# Mutating a minibinder against a Bacillota PqqD family protein

Target, a PqqD family protein from Bacillota: MTKKDKAIQELCDSLGGDYKVQDIDLETCIYRDFGNGFDVEISGVYTTSQKKATIYLWCVGEGHYFQIVRIANGVARDEIGKVVEELFAYSEELIAQGYDSYEKVLAFLRQQREKKGRGVIAG

Starting binder: RKFEIGHLGPLSEFVFEVLESFKRLLRELNAPPEIFENYKKLKKEVKEKKGKLSAEELLEIIEDKFEDKLKDDETGIKDVEIDPEEKTVIIELD

Predicted complex (target, then binder):
Amino acid sequence: MTKKDKAIQELCDSLGGDYKVQDIDLETCIYRDFGNGFDVEISGVYTTSQKKATIYLWCVGEGHYFQIVRIANGVARDEIGKVVEELFAYSEELIAQGYDSYEKVLAFLRQQREKKGRGVIAG
Amino acid sequence: RKFEIGHLGPLSEFVFEVLESFKRLLRELNAPPEIFENYKKLKKEVKEKKGKLSAEELLEIIEDKFEDKLKDDETGIKDVEIDPEEKTVIIELD
């Protein structure tokens, strides 16, 4: 086990039993499935020189369907657990508002994109 | 079957969302090890050129390398289209 692998495993252990280290043959990350159709990926904190995490909230559909829903950049190592719980709460808010399937979440994101991400199109 | 990724923020963040989505797709499709190595080389190249090239230029590199190095008949990835203006990527699967 490399020094890097040990560091990320220690962080994963500190976050709790719902977290696991995912495969190092691509890019090692910490993963947690919320069990509600959303999951999170935590990356960027596996060395002493990389002290800030990026946390991705994903919506997951059947098959190989997935979509990034929200990104938290620059998350301090000791804030990771808090930010993950905030992302879980956000996923629960979306579900409560009726976005309770992958297709509905994708439609929500497309709607938000049309309102915000295009400077030419008001909406 | 098509997989679509869209982005709400600046184009520079979209570059890395595309890479992250490719990573997840390759993992879920159990791509062969050489495809994983090609992905890692691509991501390293993008990180090294960040700040030197525009986000549009980085996306062109990503699209070109996807065509040359990441597509694989065994994994079922047929094609990719990246649209910088719409901040979307469409990946065609078998």

All structures here are predicted, and every verdict on binding is computed from them rather than measured.

## 1. I5K/K40P

How does the starting binder respond to I5K/K40P?

Result: The mutant scores far below the start, which remains the current lead. No reliable pose emerges. Originally, binder I5 only grazes target Q67, while K40 lies against target L26 and hydrogen-bonds to the target's D25 backbone. Proline cannot make that side-chain bond and may distort the second helix, though either mutation could be responsible.

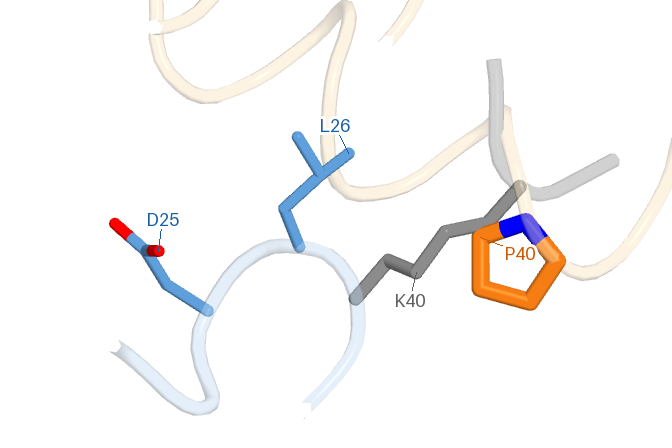
K40P near target D25 and L26, laid onto the earlier pose, with the old side chain gray, the new one orange and target residues blue. Only one of the repeated predictions is pictured each time, with dashes for its possible hydrogen bonds; the discussion ignores those that don't recur across predictions.

## 2. E20M/L29V

What does E20M/L29V do to the current lead?

Result: The predicted effect is negative. Methionine keeps the contact with target Y56 and removes a negative charge near target E27 and E41, which ought to help. However, the shorter V29 loses hold of target H64, and binder K23 and Y39 leave target L26. These losses may outweigh any electrostatic relief.

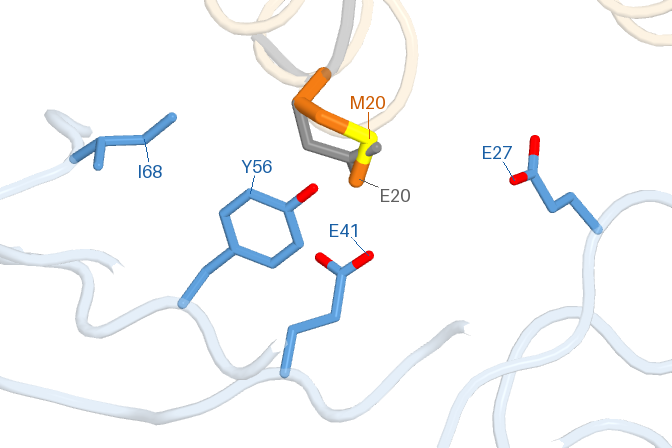
E20M beside target E27, E41 and Y56.

## 3. E20V/R24K

What happens with E20V/R24K?

Result: The mutant badly underperforms the current lead in silico, and its placement is uncertain. In the lead, binder R24 forms a salt bridge with target D39 and rests against target W58 and F66. Lysine keeps the charge but lacks the flat guanidinium group that suits aromatic rings. Valine, a poor helix former, could also contribute.

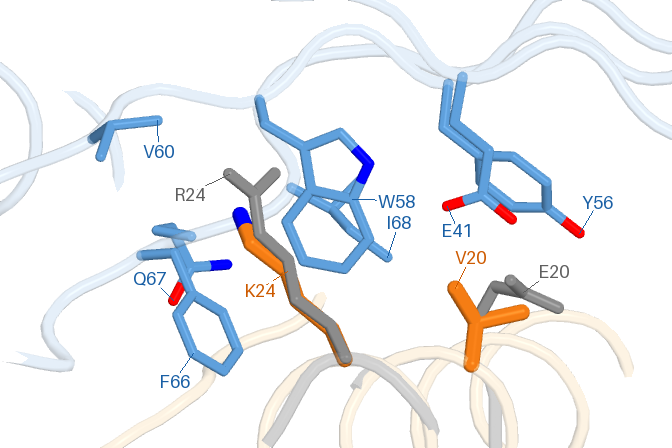
E20V/R24K laid onto the earlier pose, near target E41, Y56, W58 and F66.

## 4. I5F/L8E

How does I5F/L8E compare with the current lead?

Result: It scores below the lead. F5 makes fuller contact with target Q67, but neighboring binder G6 loses its backbone hydrogen bond to that residue. E8 still touches target R113, without forming a salt bridge, and gives up leucine's contact with target Q112. The added ring may disturb the first strand's alignment.

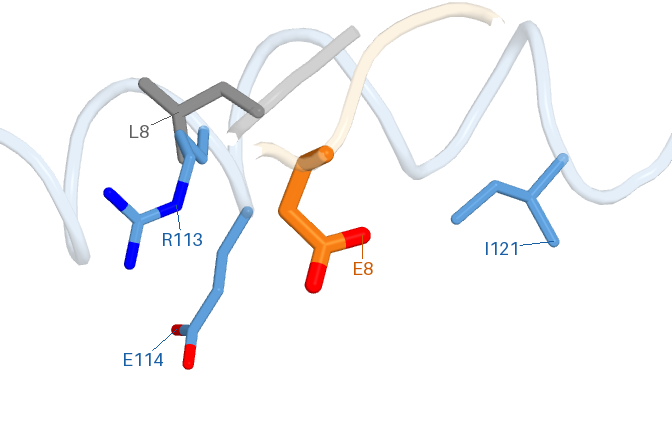
L8E near target R113 and E114, with the old binder laid onto the new pose.

## 5. G6I/L8T

What follows from G6I/L8T?

Result: The mutant outperforms the start in silico and becomes the current lead. I6, in the first strand, keeps the backbone hydrogen bond to target Q67 and adds a side chain that nestles against target L106, L109, R110 and R113. In the following loop, T8 trades target Q112 for L109 while retaining R113. Covering this helical surface with a nonpolar group plausibly helps, although the mutations are not tested separately.

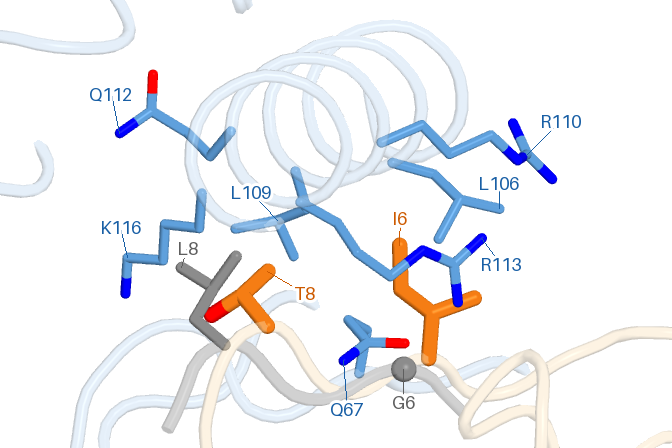
G6I/L8T among target Q67, L106, L109, R110 and R113.

## 6. I5L/E20Q

How does I5L/E20Q affect the predicted complex?

Result: The pair is predicted to stabilize it, and this mutant takes over as the current lead. L5 touches target F66, as isoleucine does. In the first helix, Q20 keeps target Y56 and replaces a like-charge encounter with a hydrogen bond to target E41. Binder K23 also gains a salt bridge to target D23. A neutral hydrogen-bond donor seems suited to this acidic patch, though leucine may share the credit.

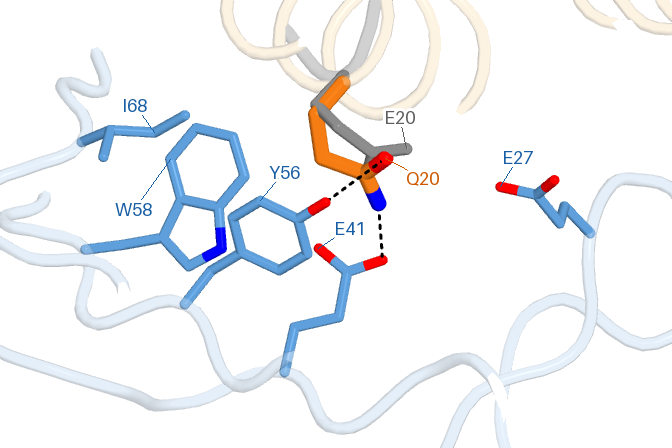
E20Q beside target E27, E41 and Y56.

## 7. R1G/E17Q

Does R1G/E17Q change the prospects of binding?

Result: By the model, this mutant is less likely to bind than the current lead. Glycine gives up R1's hydrogen bond to target Y65, while Q17 retains glutamate's contact with target I68. Elsewhere, binder T8 loses a hydrogen bond to the target's K116 backbone. This comparison alone cannot assign the cost to either mutation.

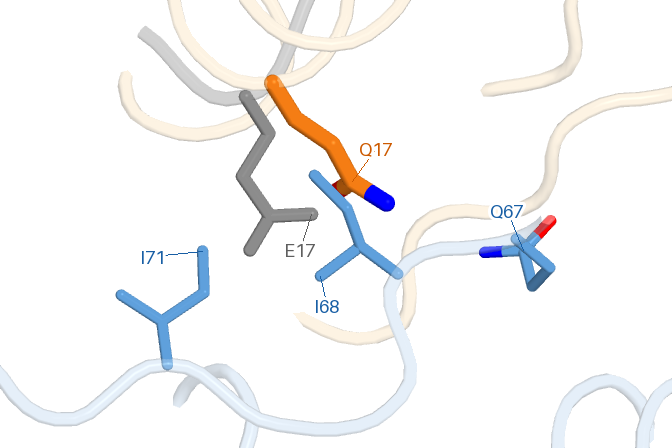
E17Q near target Q67, I68 and I71.

## 8. Q20V/R27H

Where does Q20V/R27H stand against the current lead?

Result: It underperforms in silico. V20 touches target Y56 and W58 but cannot hydrogen-bond to target E41. H27 finds a hydrogen bond to target Q22, yet loses arginine's salt bridges to target D23 and D25; binder K23 also releases target D23. The new contacts apparently fail to compensate for leaving these acids unpaired.

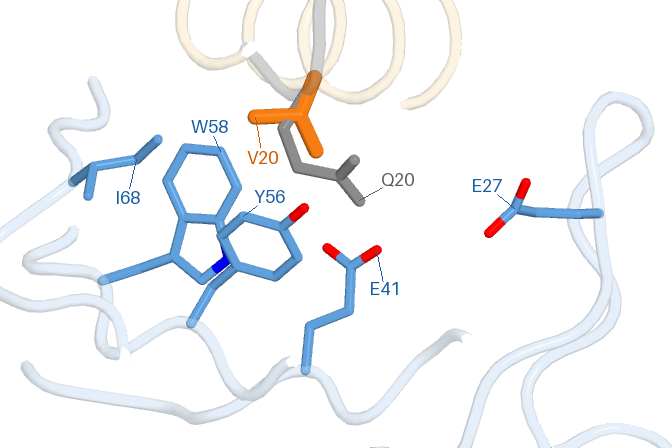
Q20V near target E41, Y56 and W58.

## 9. F3L/F36K

What comes of F3L/F36K?

Result: The predicted effect is positive, and both mutations enter the current lead. L3 preserves the contacts with target Y65 and F66, so an aromatic ring appears unnecessary here. On the second helix, K36 still lies along target D25 and L26 and adds a salt bridge to the former. Lysine's hydrocarbon stem and charged tip fit this mixed surface, but its contribution is not isolated.

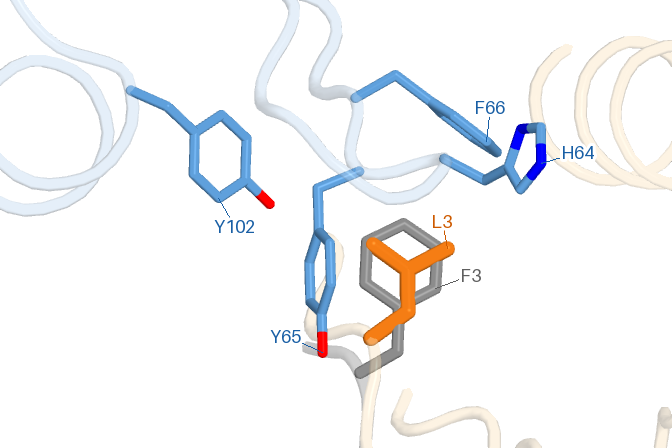
F3L beside target Y65 and F66.

## 10. L5I/K23I

How does L5I/K23I fare?

Result: The mutant scores below the current lead. I23 stays against target L26 and E27 but forfeits lysine's salt bridges to target D23 and E41 and its hydrogen bond to the target's E27 backbone. I5 only brushes target F66. Binder R27 picks up target E41, but this seems insufficient to replace a charge at the center of the acidic patch.

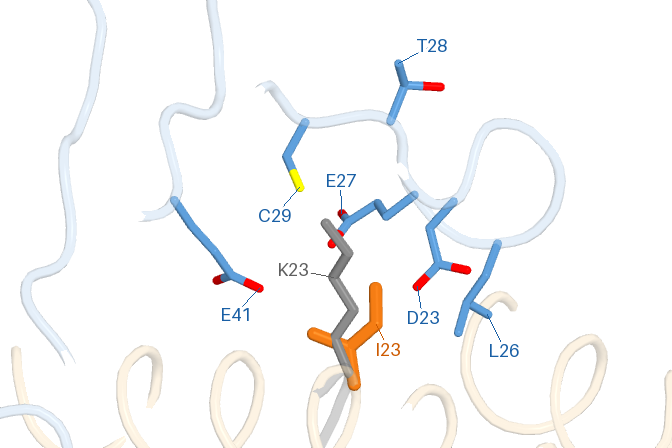
K23I among target D23, L26, E27 and E41.

## 11. R24F/T88W

What is the effect of R24F/T88W?

Result: It is predicted to destabilize the complex relative to the current lead. F24 retains target W58 and F66 but cannot pair with target D39. In the third strand, W88 loses threonine's hydrogen bond to target R113 and hardly reaches that residue. Both rings remove a polar interaction without gaining a new partner, which may explain the decline.

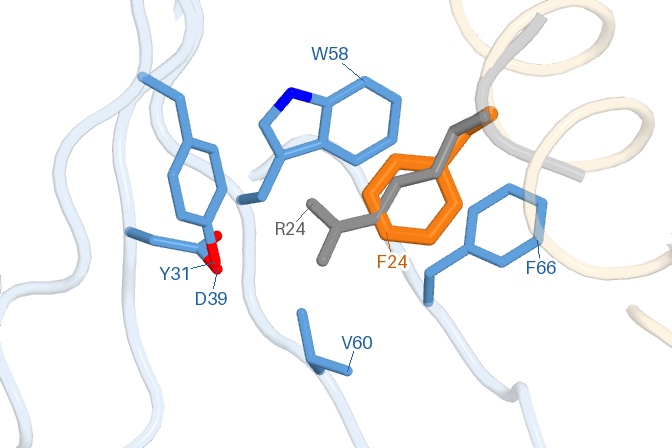
R24F near target D39, W58 and F66.

## 12. L5R/K36H

How does the current lead respond to L5R/K36H?

Result: The predicted effect is strongly negative. R5 still touches target F66 and hydrogen-bonds to its backbone, but binder L3 loses that ring. H36 keeps target L26 while abandoning the salt bridge to target D25. A charge at position 5 may unsettle the nonpolar packing, consistent with the earlier lysine mutant, although both carry a second mutation.

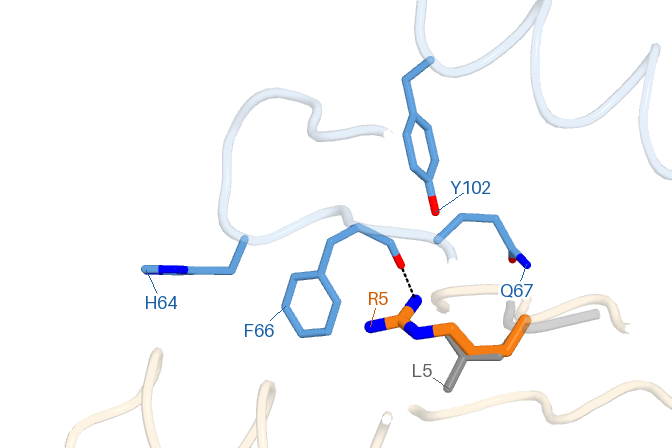
L5R near target H64, F66 and Q67.

## 13. L3N/S21M

What does the model make of L3N/S21M?

Result: Binding is less likely than for the current lead, by the model. N3 keeps target Y65 and hydrogen-bonds to the target's H64 backbone, but both it and binder L5 lose target F66. M21 reaches that ring, which serine only skims, while binder Q20 loses its bond to target E41. Methionine apparently cannot make up for these losses.

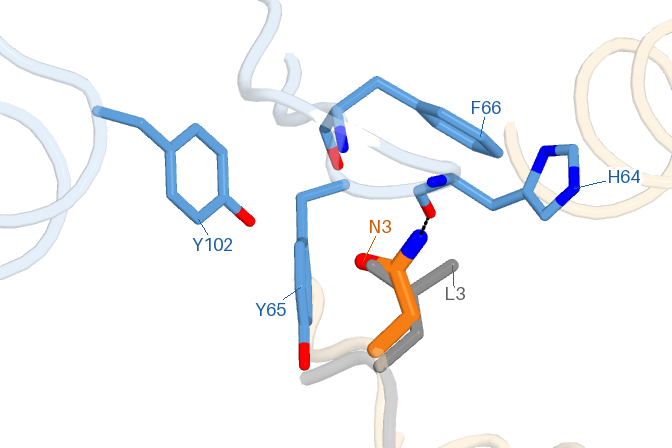
L3N beside target H64, Y65 and F66.

## 14. S21A/E28R

How does S21A/E28R compare?

Result: It underperforms the current lead in silico. Like serine, A21 makes only glancing contact with target W58 and F66. R28 keeps target F66 but exchanges glutamate's hydrogen bond and packing with target H64 for a bond to the target's G63 backbone, which binder R1 loses. The charge reversal may therefore displace an existing interaction while sacrificing the histidine.

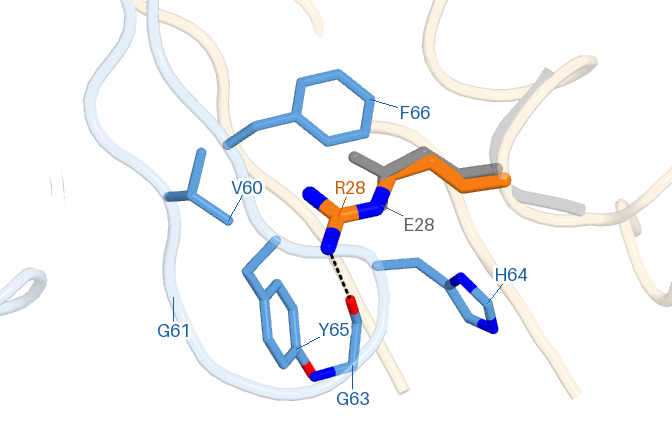
E28R near target G63, H64 and F66.

## 15. R1G/E60K

What does R1G/E60K change?

Result: The predicted effect is neutral, and the current lead stays. G1 loses the hydrogen bond to the target's G63 backbone and most contact with target Y65. Binder position 60, in the third helix, has no consistent target contact either way. Unless lysine compensates indirectly, R1 looks dispensable. That points tentatively to E17Q as the cost in mutant 7, although its contacts do not explain why.

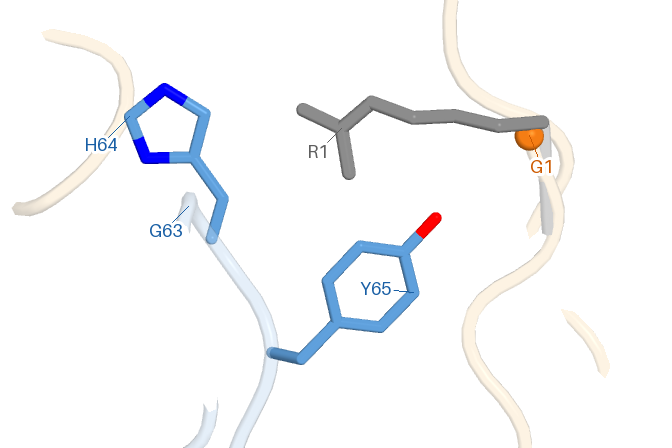
R1G near target G63, H64 and Y65.

## 16. L3T/E4Q

What happens to the predicted complex with L3T/E4Q?

Result: The mutations are predicted to destabilize it greatly compared with the current lead. T3, like asparagine, bonds to the target's H64 backbone but loses target F66. Q4 reduces the salt bridge with target R110 to a hydrogen bond and adds a backbone bond to target Y102. The new hydrogen bonds seem poor substitutes for nonpolar contact and charge pairing.

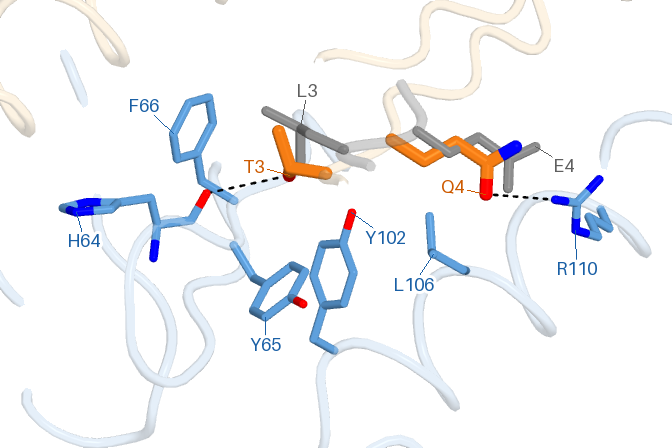
L3T/E4Q near target H64, F66, Y102 and R110.

## 17. E17R/R24Q

How does E17R/R24Q perform?

Result: It scores far below the current lead. R17 keeps target I68, hydrogen-bonds to its backbone and reaches target I71. Q24 stays against target W58 and F66 but loses the salt bridge to target D39, and binder K23 shifts from target D23 to E27. Every replacement of R24 accompanies a decline, suggesting that its charge and shape both matter, though none is tested alone.

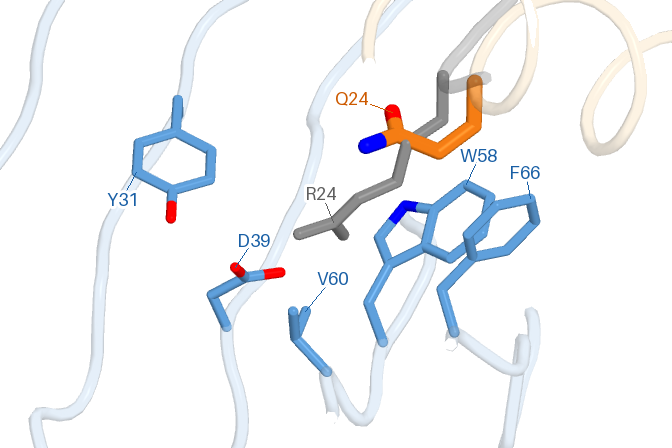
R24Q near target D39, W58 and F66.

## 18. L3S/L26N

What follows from L3S/L26N on the binder?

Result: By the model, the mutant is much less likely to bind than the current lead. S3 retains target Y65, but it and binder L5 lose target F66, echoing the other polar replacements at position 3. Binder N26 makes closer contact with target L26 than leucine does, yet asparagine may weaken the helix that carries it.

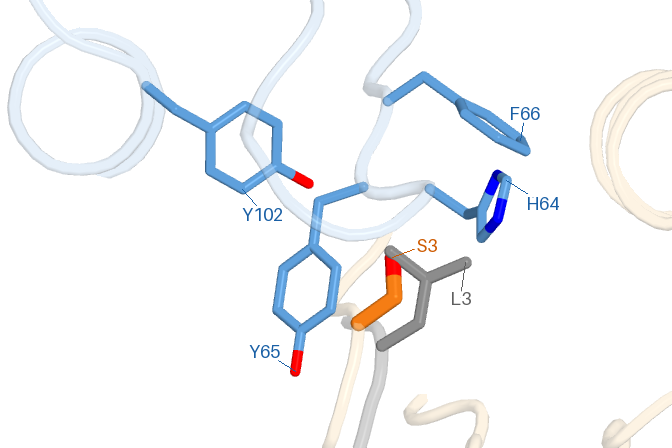
L3S beside target H64, Y65 and F66.

## The best design and what the target wants

Mutant 9 is the best overall. It carries F3L/I5L/G6I/L8T/E20Q/F36K, scores far above the start and has a confidently predicted interface.

Final binder: RKLELIHTGPLSEFVFEVLQSFKRLLRELNAPPEIKENYKKLKKEVKEKKGKLSAEELLEIIEDKFEDKLKDDETGIKDVEIDPEEKTVIIELD

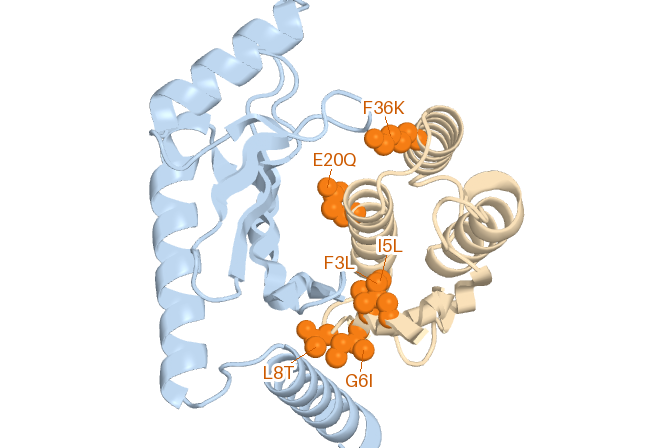
The whole final complex, with the target pale blue, the binder pale orange and side chains that differ from the start as orange spheres.

The predictions favor a mostly nonpolar first strand: leucines at binder positions 3 and 5 against target F66, and isoleucine at 6 against target L106 and L109, with its backbone bonded to target Q67. Binder E4 pairs with target R110, while T8 and T88 engage target R113.

Across the target's acidic surface, they favor positive charges and hydrogen-bond donors. Binder Q20 bonds to target E41, K23 pairs with target D23 and E41, R27 with target D23, K36 with target D25, and K43 with target E27. Binder R24 serves both target D39 and the rings of target W58 and F66. Binder E28 and L29 hold target H64, and E17 seems worth keeping beside target I68.

The predictions disfavor polar residues at binder position 3, positive charge at 5, acidic or purely nonpolar residues at 20, replacement of K23 or R24, and proline at 40. Since all mutations come in pairs, these preferences remain inferences, firmest where several mutants agree.